Tuning a nanobody against a restriction enzyme domain

The starting design is a nanobody that uses all three CDR loops and some framework to meet its target, a type I restriction enzyme R protein N-terminal domain-containing protein from Cytophagales. Every structure here is a prediction, and every binding outcome is inferred from those models, not measured.

Target: MMQPIADLTLQFPPYDYKLKKKDGKLYIFDSIAKKYRLLSPEEWVRQHCLQYITNHLQYPSGMIQIEGGIIVNQLQRRSDIQIFAKDGTVFMVIECKAPHVKLTEITWQQISQYQKQINSKYLVLTNGLETKLLEIDLLHQKTNTLTHFPIYS

Starting nanobody: QVQLVESGGGLVQAGGSLRLSCAVSGRTEYINSMGWFRQAPGKEREFVATILPWARLTLYADSVKGRFTISRDTAKNMVFLQMNSLKIEDTALYYCAVGDDDEGPANEDADDYEYWGQGTQVTVSS

A model of the two together, with the target as the first chain:
Amino acid sequence: MMQPIADLTLQFPPYDYKLKKKDGKLYIFDSIAKKYRLLSPEEWVRQHCLQYITNHLQYPSGMIQIEGGIIVNQLQRRSDIQIFAKDGTVFMVIECKAPHVKLTEITWQQISQYQKQINSKYLVLTNGLETKLLEIDLLHQKTNTLTHFPIYS
Amino acid sequence: QVQLVESGGGLVQAGGSLRLSCAVSGRTEYINSMGWFRQAPGKEREFVATILPWARLTLYADSVKGRFTISRDTAKNMVFLQMNSLKIEDTALYYCAVGDDDEGPANEDADDYEYWGQGTQVTVSS
């Protein structure tokens, strides 16, 4: 039986996004980086997530950066969202995936490898339809699953 | 593997209407863009319309905007092109195409579409 190609509604609220075309390709405006990025299903999720955390959760836009990939076994990404705390440490990393990509379970082994590259207080994995929010407790070598994004501190 | 079968082409007078259909089958769970292209004799293939279900966006070539409407039936994996106010210049072989690249652009460039149908002929007469 063939699965239908569904219309997708993200968990993140809709917003007044800006698009442009150039050379037959669509671009979406990134208000953090102040530039247009090539539009893709993954970038669509990322920009909605950015809008949500800045506009609804009031994460300071000046502390947010989109960086190159973080490689932790199956968590390789090119354009993760990194949110820095005021002391320069990493508050949160958000890995965005396209909506149809299923989120995999993350083991402590995978998280500990991730922490060797980026030592963050929170790790978030989202495809816009499902979001896994983890608080990393390095002292007790465990994670705590959250149901809501934490308040920026 | 994805297969596409177009139908609904034919001969129509200028000012008339046609509705093209495209049945999409196979491994469809990764399809993230669905579009129509056309090729007139002696010309390069050109973009007509695309639909991006993950963003609820539709895109149209300037030459067809306001006259053509792309749509889909999600339950049946069907893509449609309603063509109204047809002009002689719309005469072409019309192709359905789909793309599955999660990190690639959703765009008007034919090179970004991995799977293509065989085409259905639309001929507009005066």
């Amino acid at each position: 039986m063939m699965q239908p190609i569904a219309d997708l509604t993200l968990q993140f609220p809709p917003y007044d996004y800006k698009l442009k075309k150039k050379d037959g390709k669509l671009y979406i405006f990134d208000s953090i980086a102040k530039k247009y990025r090539l539009l893709s299903p993954e970038e669509w999720v990322r920009q909605h997530c950015l809008q949500y955390i800045t506009n609804h959760l009031q994460y300071p836009s000046g502390m947010i950066q989109i960086e190159g990939g973080i490689i932790v076994n199956q968590l390789q990404r090119r354009s993760d969202i990194q949110i820095f705390a005021k002391d320069g440490t990493v508050f949160m990393v958000i890995e965005c995936k396209a909506p149809h990509v299923k989120l995999t379970e993350i083991t402590w082994q995978q998280i500990s490898q991730y922490q060797k590259q980026i030592n963050s207080k929170y790790l978030v994995l989202t495809n816009g339809l499902e979001t896994k929010l983890l608080e990393i407790d390095l002292l007790h070598q465990k994670t705590n699953t959250l149901t809501h994004f934490p308040i920026y501190s | 593997q994805v297969q596409l079968v177009e139908s609904g082409g034919g001969l129509v007078q200028a000012g008339g209407s046609l509705r093209l259909s495209c049945a999409v089958s196979g491994r469809t769970e990764y399809i993230n863009s669905m579009g129509w292209f056309r090729q007139a004799p002696g010309k390069e293939r050109e973009f007509v319309a695309t639909i991006l279900p993950w963003a609820r966006l539709t895109l149209y070539a300037d030459s067809v905007k306001g006259r053509f409407t792309i749509s889909r039936d999600t339950a049946k994996n069907m893509v449609f092109l309603q063509m109204n106010s047809l002009k002689i210049e719309d005469t072409a072989l019309y192709y359905c195409a789909v793309g599955d690249d999660d990190e690639g652009p959703a765009n008007e460039d034919a090179d970004d579409y991995e799977y293509w149908g065989q085409g259905t002929q639309v001929t507009v007469s005066s």

Numbering runs sequentially along each chain, without an antibody scheme. In CDR2, W54 nestles against target L39, S40, P41 and W44. CDR1 and the framework meet the target's N-terminal stretch around I5. CDR3 reaches target H100 and forms salt bridges with target K21 and K25. Each variant is compared with its parent, the best design so far.

1. Problem: What do P53V, G104H and E108H do? Solution: The variant is predicted to bind more weakly. H108 still touches target K21 but loses the glutamate's salt bridge to it and a backbone hydrogen bond with target G24, which may explain the decline. V53 keeps proline's contact with target I5, and H104 finds no steady partner.

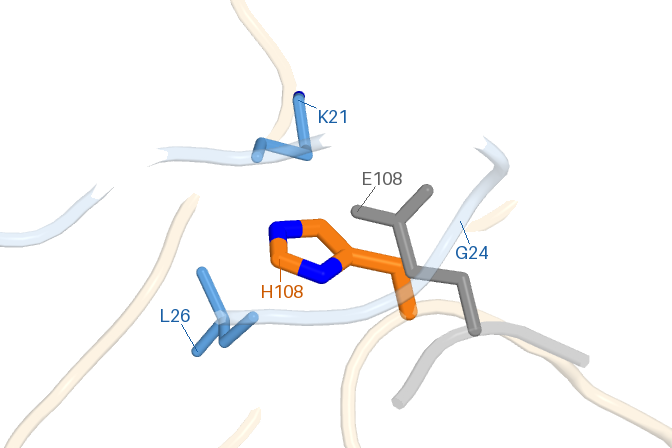
E108H beside target K21, G24 and L26, with the old side chain gray, the new one orange and target residues blue. In every panel, a dashed line is a polar contact in that particular model; the description keeps to bonds found in a majority of the models.

2. Problem: How do N32S, A55P and D102N fare? Solution: The predicted effect is strongly negative. The original residues touch target P41, W44, and A98 and H100, respectively. The variant cannot be placed reliably on the target, so contacts cannot identify the cause.

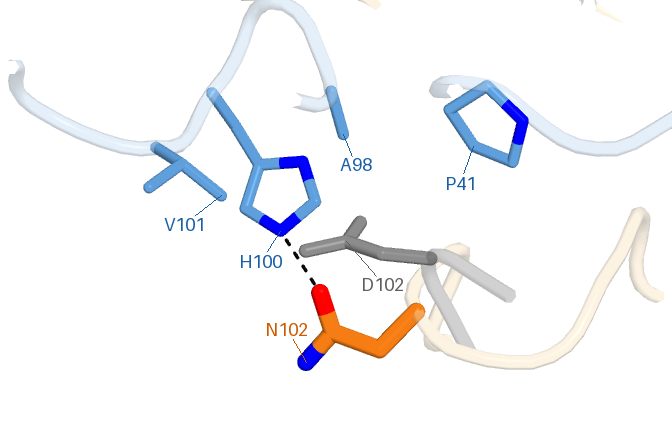
D102N with target P41, A98, H100 and V101.

3. Problem: What if D109N removes a charge from CDR3? Solution: This variant is predicted to bind more tightly and becomes the parent. A salt bridge with target K25 gives way to a hydrogen bond with the backbone of target D23, while binder G104 picks up K25 through its backbone. A neutral amide, able to donate hydrogen bonds, may suit the neighborhood of acidic D23 better.

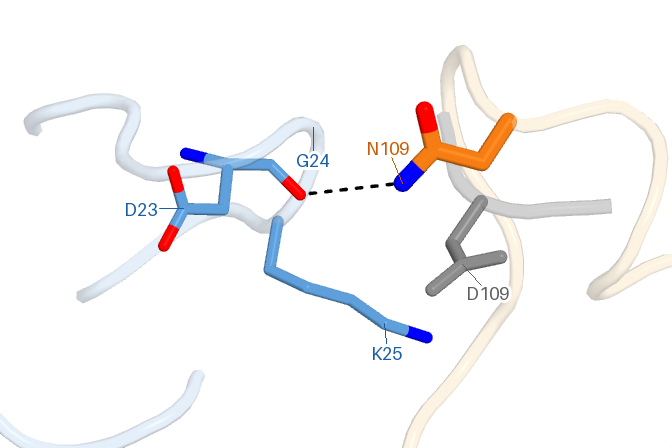
D109N with target D23, G24 and K25.

4. Problem: What does P105I do alone? Solution: It gives a poorer predicted binder. Proline rests against target S40 and hydrogen-bonds through its backbone to target K25, whereas isoleucine only grazes target L39 and P41. Binder G104 also loses its bond to K25, suggesting that proline helps shape this parent's loop.

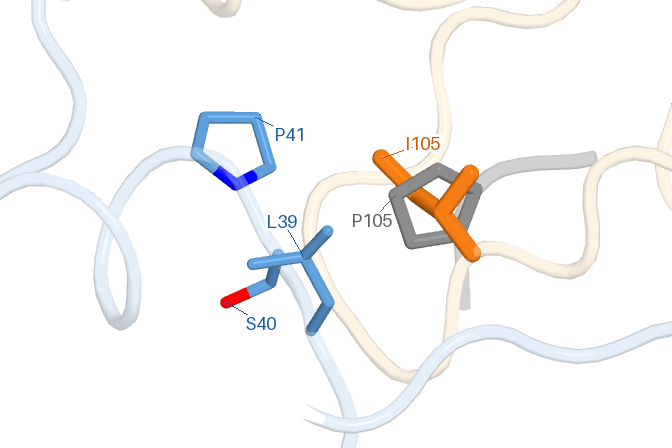
P105I with target L39, S40 and P41.

5. Problem: What follows from T28N, N32Q and N109Y? Solution: Predicted binding weakens. Y109 keeps the bond to target D23 and adds packing there and on G24, and Q32 gains contact with target P41. However, N28 loses threonine's hydrogen bond to the target Q3 backbone, and binder G104 releases target K25. Those losses may outweigh the added packing.

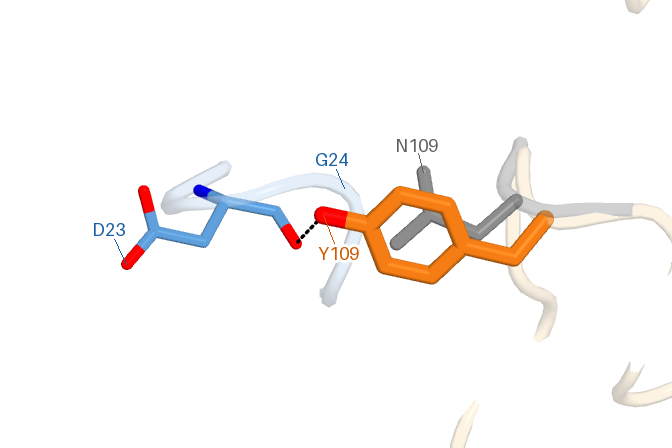
N109Y with target D23 and G24.

6. Problem: How does R56N in CDR2 affect things? Solution: Predicted binding is essentially unchanged. The shorter side chain gives up a hydrogen bond to target T9 and finds no replacement, so that bond appears dispensable.

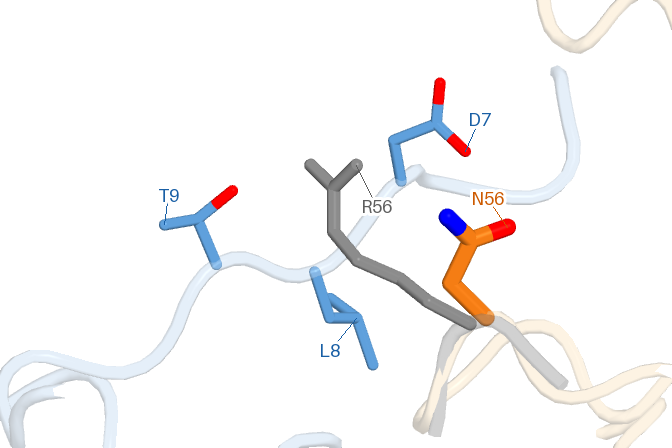
R56N with target D7, L8 and T9.

7. Problem: What about P53Y, W54Y and R56V together? Solution: This is a much poorer predicted binder. Both tyrosines retain their predecessors' contacts, while V56 loses target T9. Framework R72 also loses its hydrogen bond to target I5 and salt bridge with target D7. The altered CDR2 may disturb the neighboring framework's fit, but no single mutation can be blamed.

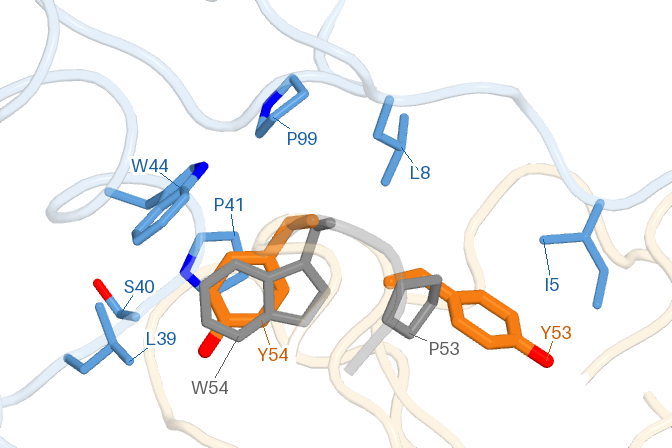
W54Y and P53Y with target residues including I5, L39, P41 and W44.

8. Problem: What comes of Y30A, N32L and D102G? Solution: The predicted effect is negative. L32 gains packing against target P41, but A30 hardly reaches target H100, where tyrosine rested, and G102 loses aspartate's hydrogen bond to it. Trimming both partners of that histidine is a plausible cost, alongside hydrogen bonds lost elsewhere.

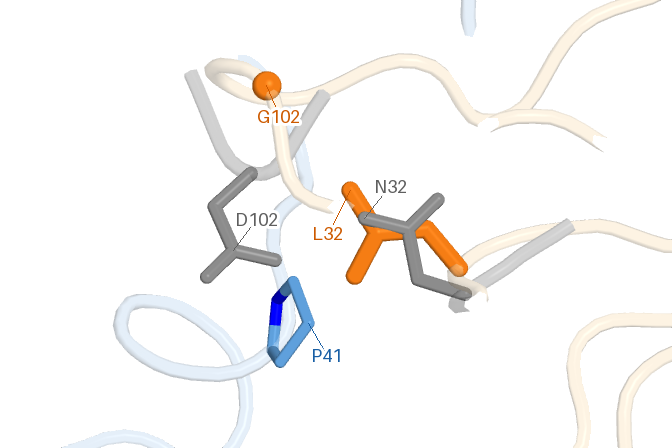
D102G and N32L near target P41, with the old binder laid onto the new pose.

9. Problem: How do N32L, P105I and N107F combine? Solution: They make a better predicted binder, which becomes the parent. Where asparagine only brushed the target, F107 lies against target K21 and L26, whose nonpolar carbons could suit an aromatic ring. L32 and I105 both meet target P41, and CDR2 gains hydrogen bonds to the target L8 backbone. F107 is a tempting explanation, since the other mutations appeared in weaker variants, but its effect is not isolated.

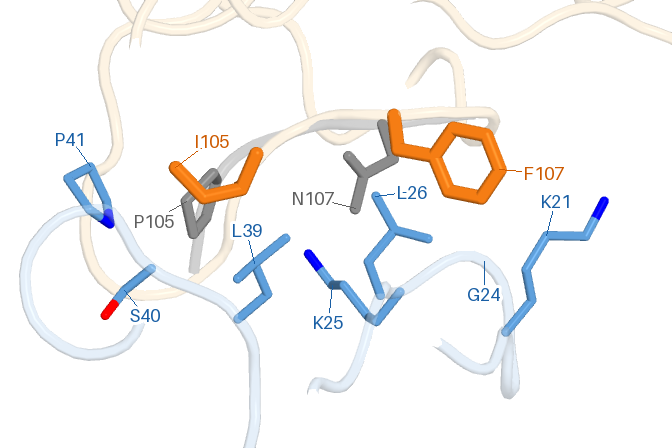
N107F and P105I with target residues including K21, L26 and P41.

10. Problem: Do E29S, G104A and I105L shift the balance? Solution: The predicted effect is neutral, and the parent stays. Position 105 trades target P41 for L38 and S40, perhaps an even exchange. Positions 29 and 104 make little contact before or after.

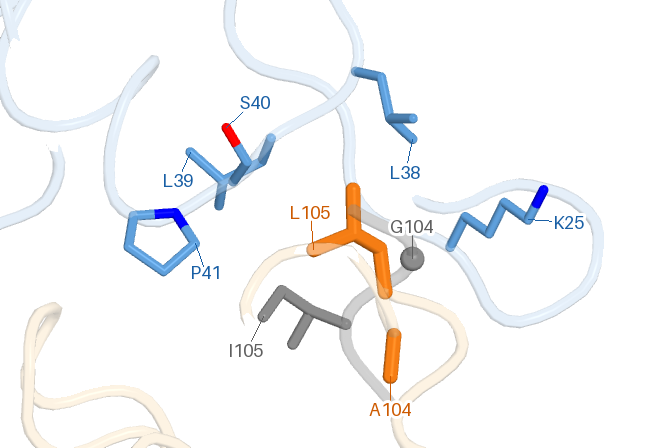
I105L and G104A with target K25 and L38 through P41.

11. Problem: What happens with Y30F, E103Y and F107L? Solution: The variant is predicted to bind far more weakly. L107 keeps target L26 but touches K25 in place of K21, and neither F30 nor Y103 has a steady partner. CDR2 also loses its bonds to target L8. Removing the ring at 107 may contribute, though the contacts hardly explain so large a drop.

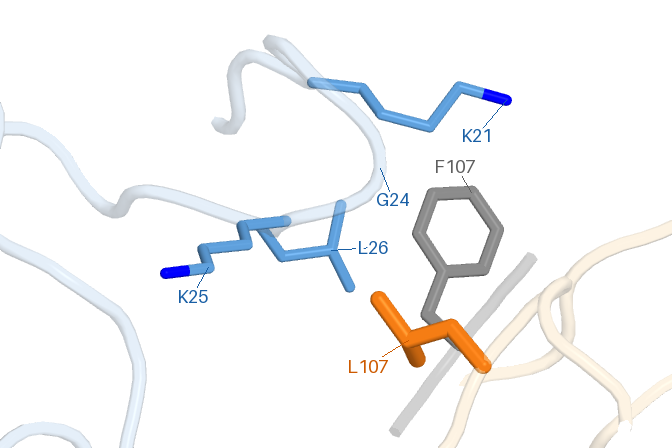
F107L with target K21, G24, K25 and L26.

12. Problem: Where do P53V, A106N and E114D lead? Solution: Predicted binding tightens, and all three are carried forward. Alanine at 106 had no steady contact, but asparagine hydrogen-bonds to the target D23 backbone and sits against G24 and K25. That seems the likeliest source of the gain, since V53 loosens contact with target I5 and L8 and D114 stays off the interface. Binder D102 also regains its bond to target H100.

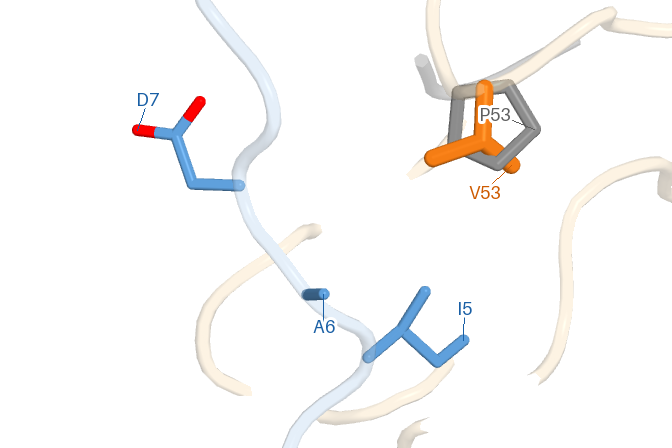
P53V with target I5, A6 and D7.

13. Problem: What do E29F, L57I and E103N bring? Solution: Predicted binding holds level, so the parent remains. F29 gains packing against target Q3 and A6, plus a backbone bond to A6, while I57 only skims target L19, which leucine pressed against. These changes may cancel, and position 103 remains peripheral.

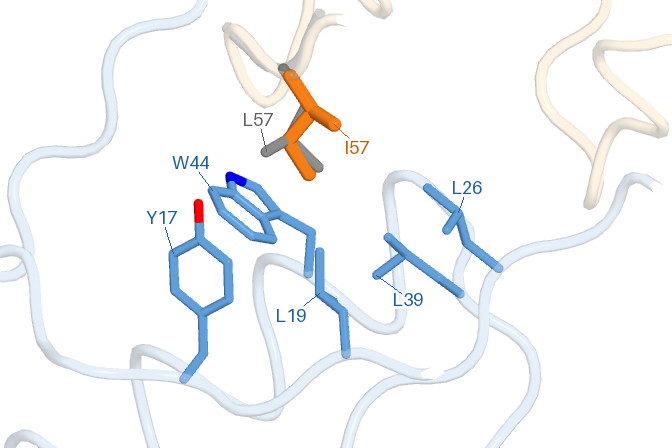
L57I with target Y17, L19, L26, L39 and W44.

14. Problem: How does the design respond to I31T, V53T and R56S? Solution: It is a comparable predicted binder, and the mutations are not kept. Positions 31 and 53 had only glancing contact around target I5 to lose. S56 drops a salt bridge with target D7 and the bond to T9, again suggesting that arginine contributes little.

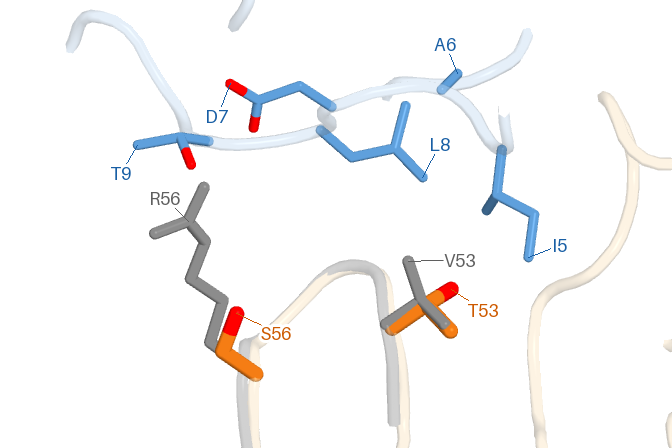
R56S and V53T with target I5 through T9.

15. Problem: What is the effect of L32K, N106S and F107Y? Solution: The predicted effect is sharply negative. S106 loses the bond to target D23 and most contact with G24 and K25. Y107 keeps phenylalanine's contacts, and K32 touches target H100 as leucine did. The lost amide is a suspect, although the added charge or hydroxyl could also be costly.

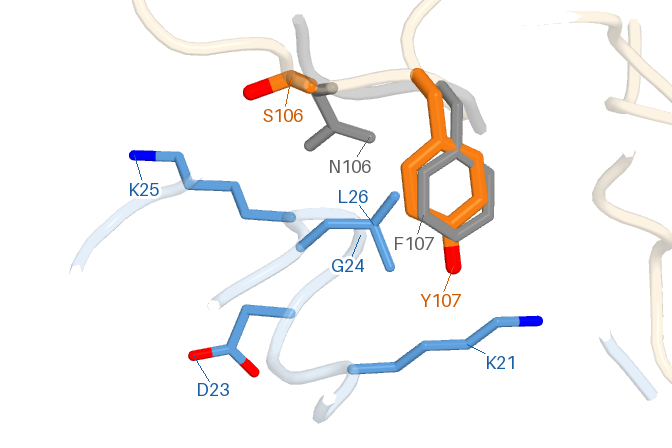
F107Y and N106S with target K21 and D23 through L26.

16. Problem: How do L57P, I105F and F107L turn out? Solution: The variant is a poorer predicted binder. L107 retains target L26 and a backbone bond with G24, but loses the ring's packing against K21, G24 and K25. Position 105 stays marginal. P57 adds target Y17 and W44, and binder E108 forms a salt bridge with target K21, apparently without making up the difference.

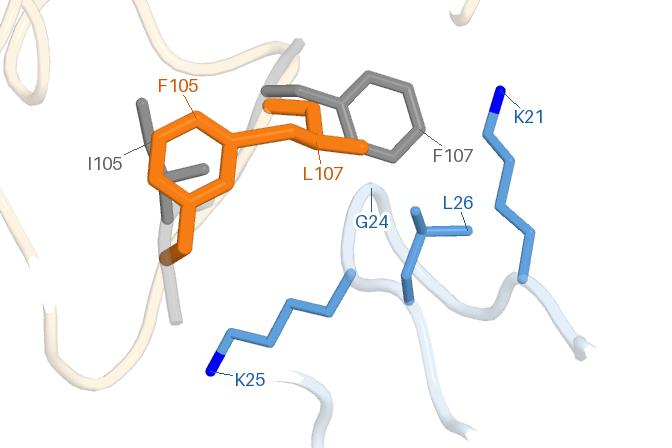
F107L and I105F with target K21, G24, K25 and L26.

The best design is variant 12, predicted to bind far more tightly than the start. It carries N32L, P53V, P105I, A106N, N107F, D109N and E114D.

Final nanobody: QVQLVESGGGLVQAGGSLRLSCAVSGRTEYILSMGWFRQAPGKEREFVATILVWARLTLYADSVKGRFTISRDTAKNMVFLQMNSLKIEDTALYYCAVGDDDEGINFENADDYDYWGQGTQVTVSS

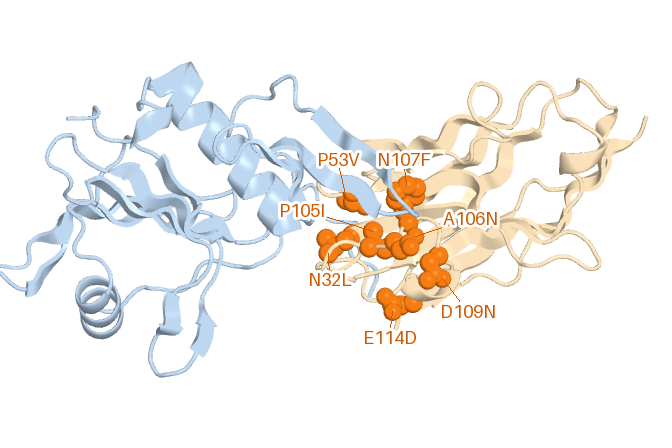
The final complex, with the target pale blue, the binder pale orange and side chains that differ from the start as orange spheres.

For this target, the predictions favor a CDR3 that hugs target K21 through L26, with phenylalanine at 107 for broad packing, asparagine at 106 to bond with the target backbone, and asparagine over aspartate at 109. Of these, only the preference at 109 is isolated by a single mutation. In CDR2, the large aromatic W54 sits against target L39 through P41 and W44, while nonpolar L57 and L59 cover target L19 and L26. Binder T28 and N77 supply hydrogen bonds to the target's N-terminal backbone, and binder L32 and D102 meet target H100.

Binder position 56 tolerates smaller polar residues, and extra contacts alone do not ensure tighter predicted binding. Although the evidence comes from combined mutations, the predictions argue against replacing F107 or D102, shortening N106, or remodeling W54 and its neighbors all at once.